The site on this DUF3297 family protein from Comamonadaceae posed a problem of mixed chemistry. Its strands carried aliphatic side chains, which are favorably buried, but these lay among lysines, arginines and exposed backbone groups, which need water or a polar partner. The 85-residue minibinder had to accommodate both kinds of surface. All structures and binding outcomes described here came from computational prediction, and none was measured experimentally.

Target sequence: MNDTTQPQPAPALPDHLSADPRSPHHVAAVFEHDIGIRLNDKERHDVEEYCISEGWVKVPAGKTLDRKGKPLLIKIKGKVEAYYR

Starting binder: NNQFKFFFMSPALRILLEVILEIFEEHADEPEIDFDENLMRKIRRRARARMSPEDRAELDELMEEFEEDQAEMLDAVEEFEEQRQ

Predicted starting complex, target first:
Amino acid sequence: MNDTTQPQPAPALPDHLSADPRSPHHVAAVFEHDIGIRLNDKERHDVEEYCISEGWVKVPAGKTLDRKGKPLLIKIKGKVEAYYR
Amino acid sequence: NNQFKFFFMSPALRILLEVILEIFEEHADEPEIDFDENLMRKIRRRARARMSPEDRAELDELMEEFEEDQAEMLDAVEEFEEQRQ
């Protein structure tokens, strides 16, 4: 029986990832790890969704809420990097 | 220095951030907004209408900077919201 103390390699981070479990871009195995996101070489902690090849992230638009009372998201462009911390 | 810039907010920057917040609220009926060229043109047009010729020159510089770094724009919006509470 294999030793369960050996860490499993984190899966490759996908090109397109969403923190929303209901999104088709949600990959649960990735969220078992601590993920960092940089936009234009600056780390952000408020990223709800990213796409590296298209070069955008979705983040809260300040404190503005949508009609359902959830944070309004804004898609902003830039160089996106994702990594495991 | 972003901290120094926000502490001594120019009239052009204040008007620009007010306009951005107004536009975010106008889009609250949608679950997300895209910070694209159409949105940038709306922001510029509305902000220019509230500005002197001198402030308009600064607006042009600010808009160019925010187009190149949209995360900086959002950081400025968030700081502005905190100061207005």

Each mutant carried a single mutation in the binder and was compared with the parent, the best design up to that point.

## Glu32Lys

The Glu32Lys mutant was predicted to bind far worse than the parent. In a binder loop, Glu32 had rested against target Lys58 and Leu73 and formed a salt bridge with Lys58. Lysine lost the bridge and only grazed Leu73, probably because it brought a positive charge toward another.

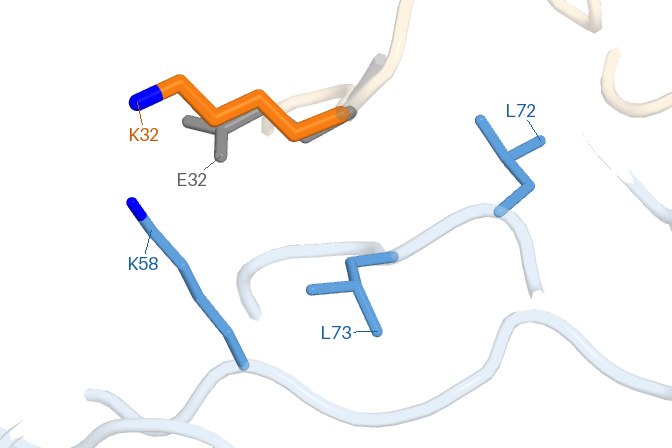
Glu32Lys, with the old side chain in gray, the new in orange, and target Lys58, Leu72 and Leu73 in blue. Each close-up shows one of several predicted models, with close polar atoms joined by dashes; the description keeps to bonds found in a majority of the models.

## Phe24Arg

With Phe24Arg, the modelled interface deteriorated sharply. The phenyl ring, on binder helix 2, had lain against target Ala61, Thr64 and Ile74. Arginine still met Ala61 and hydrogen-bonded to Thr64, but lost Ile74. Binder Ala28 and Phe35 also lost backbone hydrogen bonds, which a new salt bridge from binder Asp29 to target Arg67 did not offset. A charged group appeared ill suited to this largely nonpolar patch.

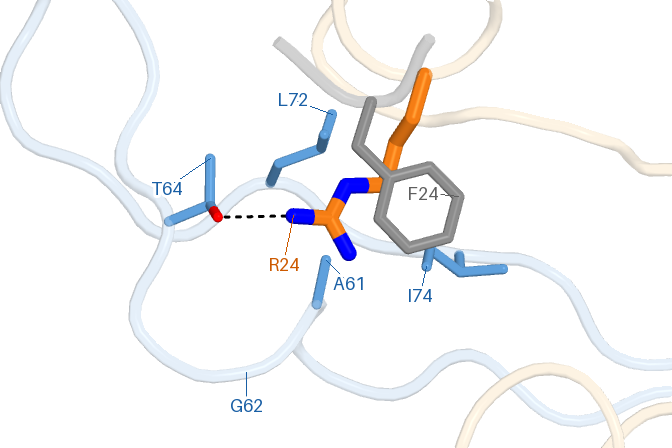
Phe24Arg beside target Ala61, Thr64 and Ile74.

## Phe35Glu

Phe35Glu was computed to be strongly unfavorable. Binder loop residue Phe35 had covered target Ile74 while its backbone hydrogen-bonded to that of Lys75. Glutamate lost that bond and made only marginal contact with target Ile74, Lys75 and Lys77. Despite the nearby lysines, the position seemed to need a nonpolar side chain to hold the loop against the strand.

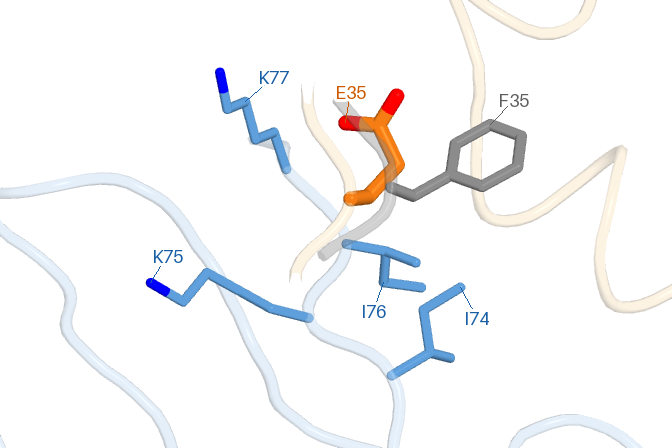
Phe35Glu with target Ile74, Lys75 and Lys77.

## Glu78Asp

Glu78Asp scored about level with the parent, which was retained. On binder helix 5, Glu78 had placed its negative charge near target Asp46. The shorter aspartate drew back from it and just brushed target Gly62. The absence of any gain suggested that the repulsion had cost little.

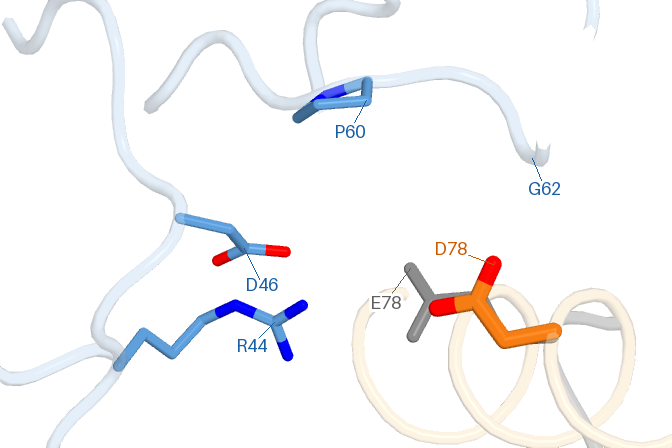
Glu78Asp near target Asp46 and Gly62.

## Glu32Asp

Predicted binding was essentially unchanged by Glu32Asp, and the mutation was not kept. Aspartate preserved the salt bridge to target Lys58 but no longer reached Leu73. That contact therefore seemed dispensable, and the position tolerated a shorter acid where it had not tolerated a base.

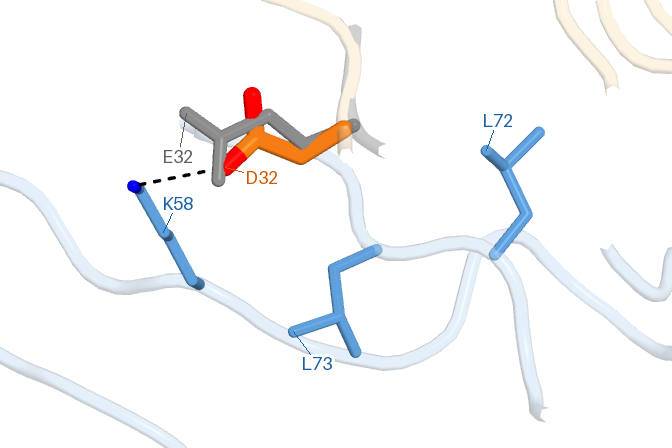
Glu32Asp next to target Lys58 and Leu73.

## Leu74Ile

The modelled interface improved with Leu74Ile, and this mutant became the parent. From helix 5, binder Leu74 had contacted target Ile74 and Ile76. Isoleucine kept these contacts and also reached target Val59. Since the isomers are similar in size and hydrophobicity, the gain probably came from shape, with branching at the β-carbon fitting this aliphatic strand surface more fully.

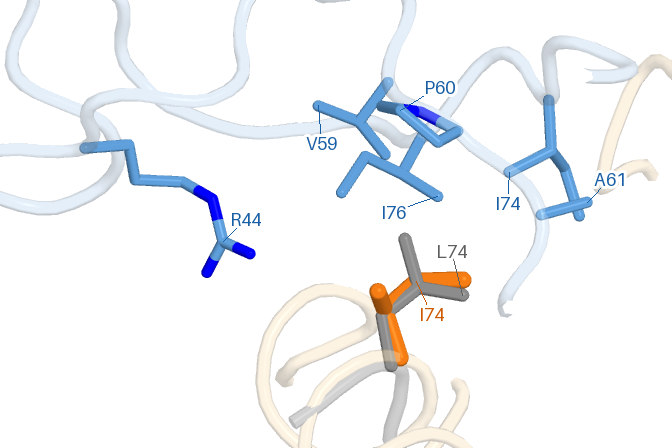
Leu74Ile among target Val59, Ile74 and Ile76.

## Ala71Gly

Ala71Gly, made on the Leu74Ile background, was more likely to bind, by the model, and was also carried forward. In that parent, Ala71 of binder helix 5 had only skimmed target Leu39, Arg44 and Ile76. Glycine instead formed a hydrogen bond to Arg44 through its backbone. Removing the methyl group may have let the arginine approach the main chain, outweighing the usual cost of glycine in a helix.

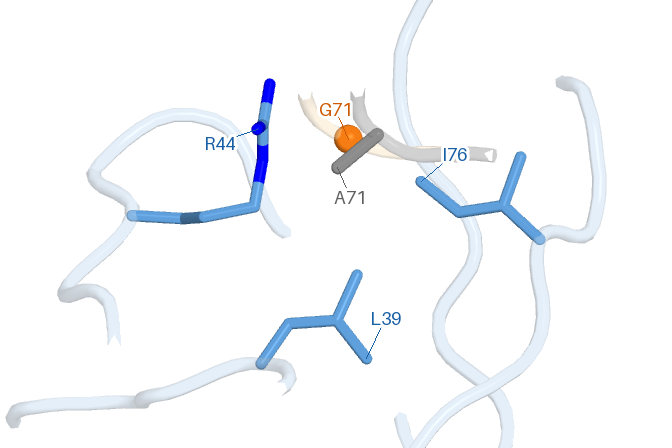
Ala71Gly facing target Leu39, Arg44 and Ile76.

## Glu78Leu

Glu78Leu scored far below the new parent. Leucine removed the charge beside target Asp46 and made contact with Ala61, but binder Asp75 now lay near Asp46, so like charges were still adjacent. Binder Phe24 and Glu25 also lost contact with target Thr64. As aspartate had been tolerated here, the nonpolar leucine may have shifted the binder by settling against the target loop.

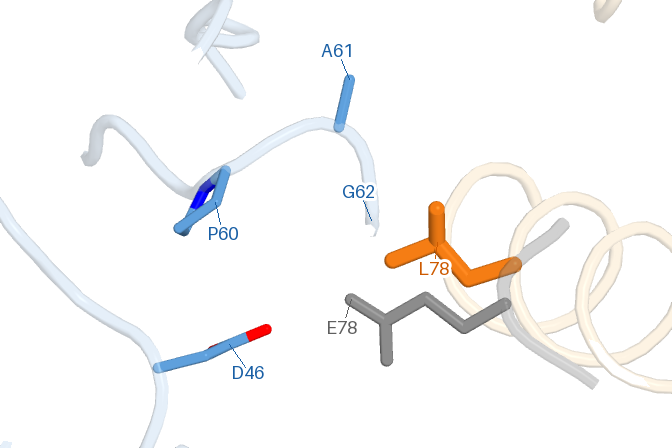
Glu78Leu with target Asp46, Ala61 and Gly62.

## Val77Ile

Val77Ile was computed to be neutral and was not adopted. Both side chains, on binder helix 5, made only glancing contact with target Gly62. The extra carbon evidently found no further target surface to bury.

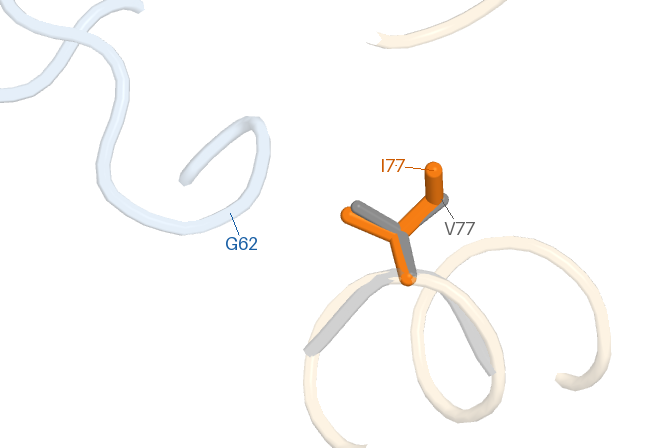
Val77Ile opposite target Gly62.

## Asp34Glu

The Asp34Glu mutant was about as likely to bind as the parent, by the model, and was set aside. In the binder loop, Asp34 had scarcely reached target Lys75, whereas the longer glutamate lay against it. No salt bridge formed, however, which may explain why the closer contact brought no benefit.

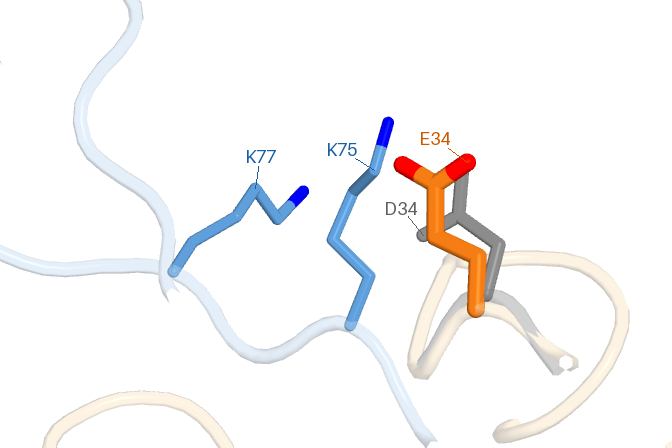
Asp34Glu alongside target Lys75 and Lys77.

## Phe24Asn

Phe24Asn was predicted to bind much worse. Where the ring had fitted against target Ala61, Thr64 and Ile74, the small amide only fringed Ala61, Thr64 and Leu72. Arginine and asparagine, different in length and charge, had both given up the contact with target Ile74, pointing to a need for hydrophobic bulk here.

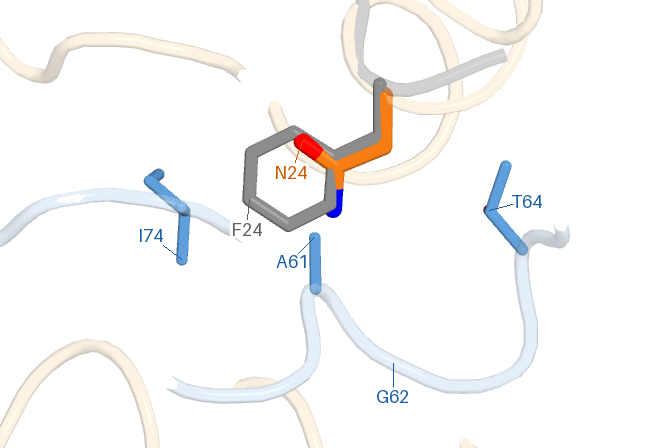
Phe24Asn near target Ala61, Thr64 and Ile74.

## Phe35Val

Phe35Val left the modelled interface about as good as before, so the parent stood. Valine maintained the contact with target Ile74 and the backbone pairing with Lys75, and added a backbone hydrogen bond to Lys77, although binder Glu25 lost its hold on target Thr64. Set against the glutamate result, this suggested that position 35 needed nonpolar character but not an aromatic ring.

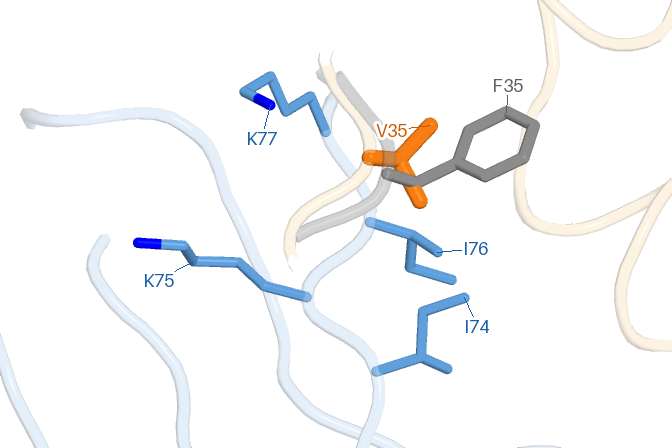
Phe35Val beside target Ile74, Lys75 and Lys77.

## Ile33Val

Ile33Val scored much the same as the parent and was not retained. Like isoleucine, valine in this binder loop lay against target Leu72 and Ile74 and paired its backbone with Leu73 and Lys75. Binder Pro31 gained a backbone hydrogen bond to target Leu73, and binder Asp34 moved against Lys75, without net benefit. The smaller β-branched residue appeared sufficient to support the pairing.

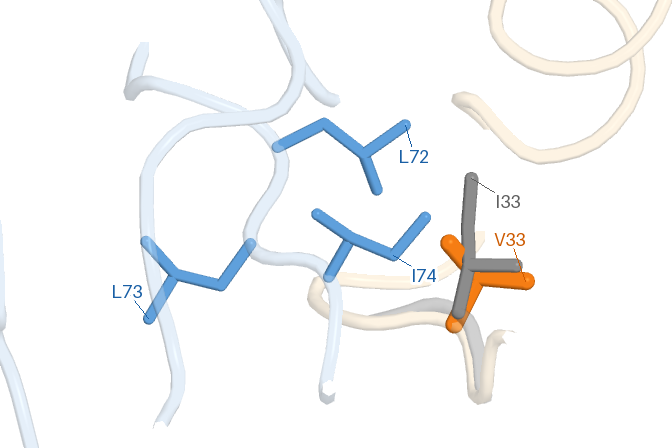
Ile33Val with target Leu72, Leu73 and Ile74.

## Asp29Gln

Asp29Gln was predicted to bind neither better nor worse, and the parent was kept. Binder loop residue Asp29 had formed a salt bridge with target Arg67, which glutamine hardly reached. The ion pair seemed to contribute little, as is common where water competes for both charges.

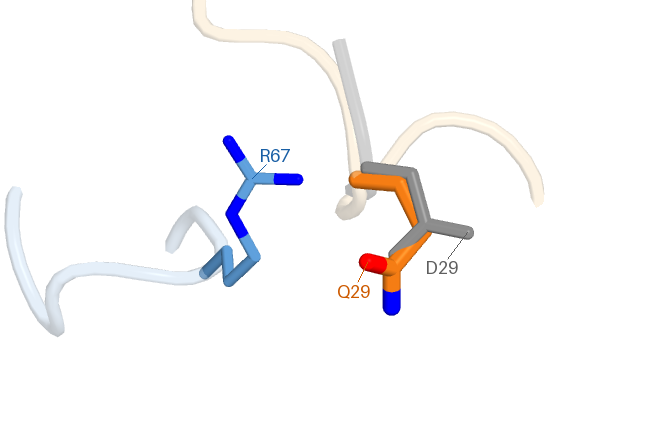
Asp29Gln next to target Arg67.

## Glu25Gln

The computed effect of Glu25Gln was negligible, and it was not carried forward. On binder helix 2, Glu25 had touched and hydrogen-bonded to target Thr64, whereas glutamine kept only faint contact. Together with Phe35Val, which had lost the same bond without penalty, this suggested a peripheral interaction.

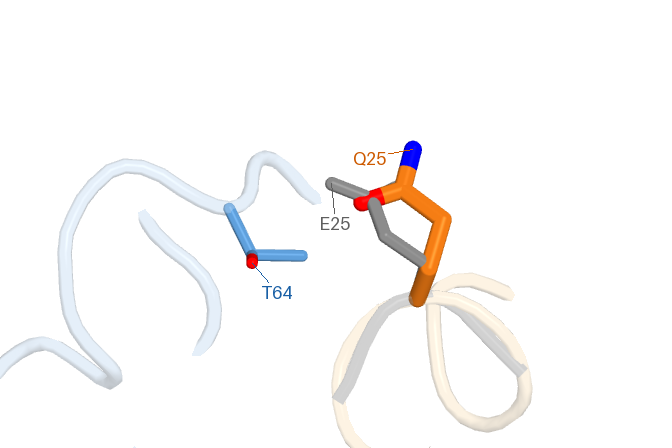
Glu25Gln near target Thr64.

## Glu32Gln

Glu32Gln scored on a par with the parent and did not replace it. Glutamine exchanged the salt bridge to target Lys58 for a hydrogen bond and no longer rested on Leu73. Elsewhere, binder Glu82 gained a salt bridge to target Lys63, while binder Ala28 lost its backbone bond to target Arg67. With glutamate, aspartate and glutamine all tolerated, but not lysine, Lys58 appeared to require a compatible polar partner, though not necessarily a charged one.

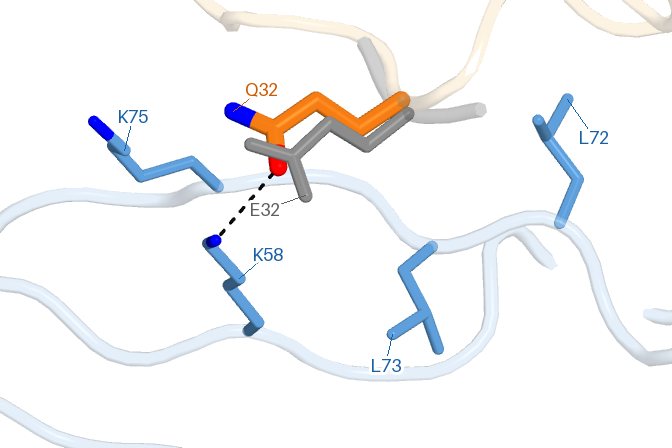
Glu32Gln beside target Lys58 and Leu73.

## Val77Ala

Val77Ala made the binder much less likely to bind, by the model. Valine had only just reached target Gly62, and alanine made no stable target contact, a loss too small to explain the outcome alone. However, binder Ile74 also lost target Val59, binder Glu25 loosened from target Thr64, and binder Asp75 approached the like charge of target Asp46. Since isoleucine had been tolerated, bulk at position 77 may have supported the placement of helix 5.

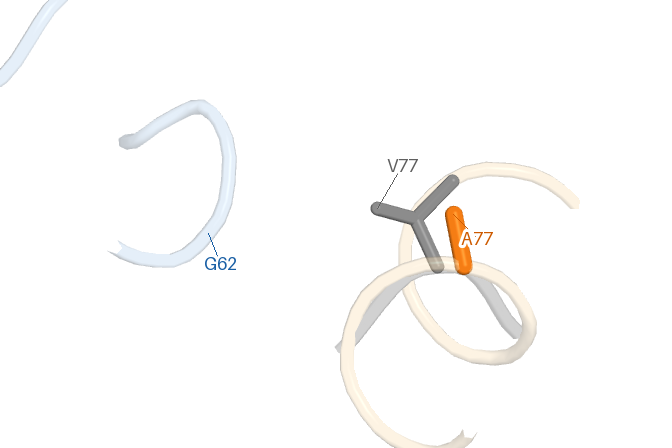
Val77Ala opposite target Gly62.

## The final design and the requirements of the site

The best design carried Leu74Ile+Ala71Gly. It was predicted to bind better than the starting binder, and its interface was modelled with confidence.

Final binder: NNQFKFFFMSPALRILLEVILEIFEEHADEPEIDFDENLMRKIRRRARARMSPEDRAELDELMEEFEEDQGEMIDAVEEFEEQRQ

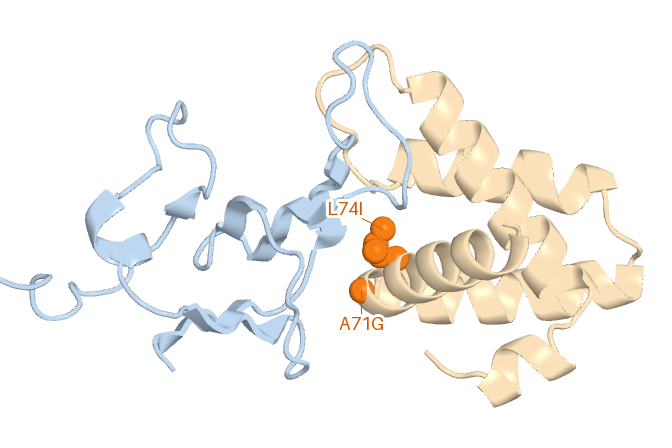
The final complex, with the target in pale blue, the binder in pale orange and the mutated positions as orange spheres.

The predictions favored a hydrophobic center built around target Ile74. On the binder, this meant a large nonpolar residue at position 24, phenylalanine or valine at 35, and isoleucine or valine at 33, with the backbone of the latter positions paired to the target strand at Leu73 and Lys75. On binder helix 5, they favored isoleucine at 74 to reach target Val59, glycine at 71 to offer its backbone to target Arg44, and valine or isoleucine at 77.

Around this center, the predictions favored an acid or amide at binder position 32, facing target Lys58, and an acid over leucine at 78. Binder positions 25, 29 and 34 each tolerated the polar substitution tried. The contacts made by binder Asp69, Gln70, Asp75 and Glu81 were not tested by mutation. The changes to avoid, by the model, were polar or charged side chains at binder positions 24 and 35, a positive charge at 32, leucine at 78, and truncation to alanine at 77.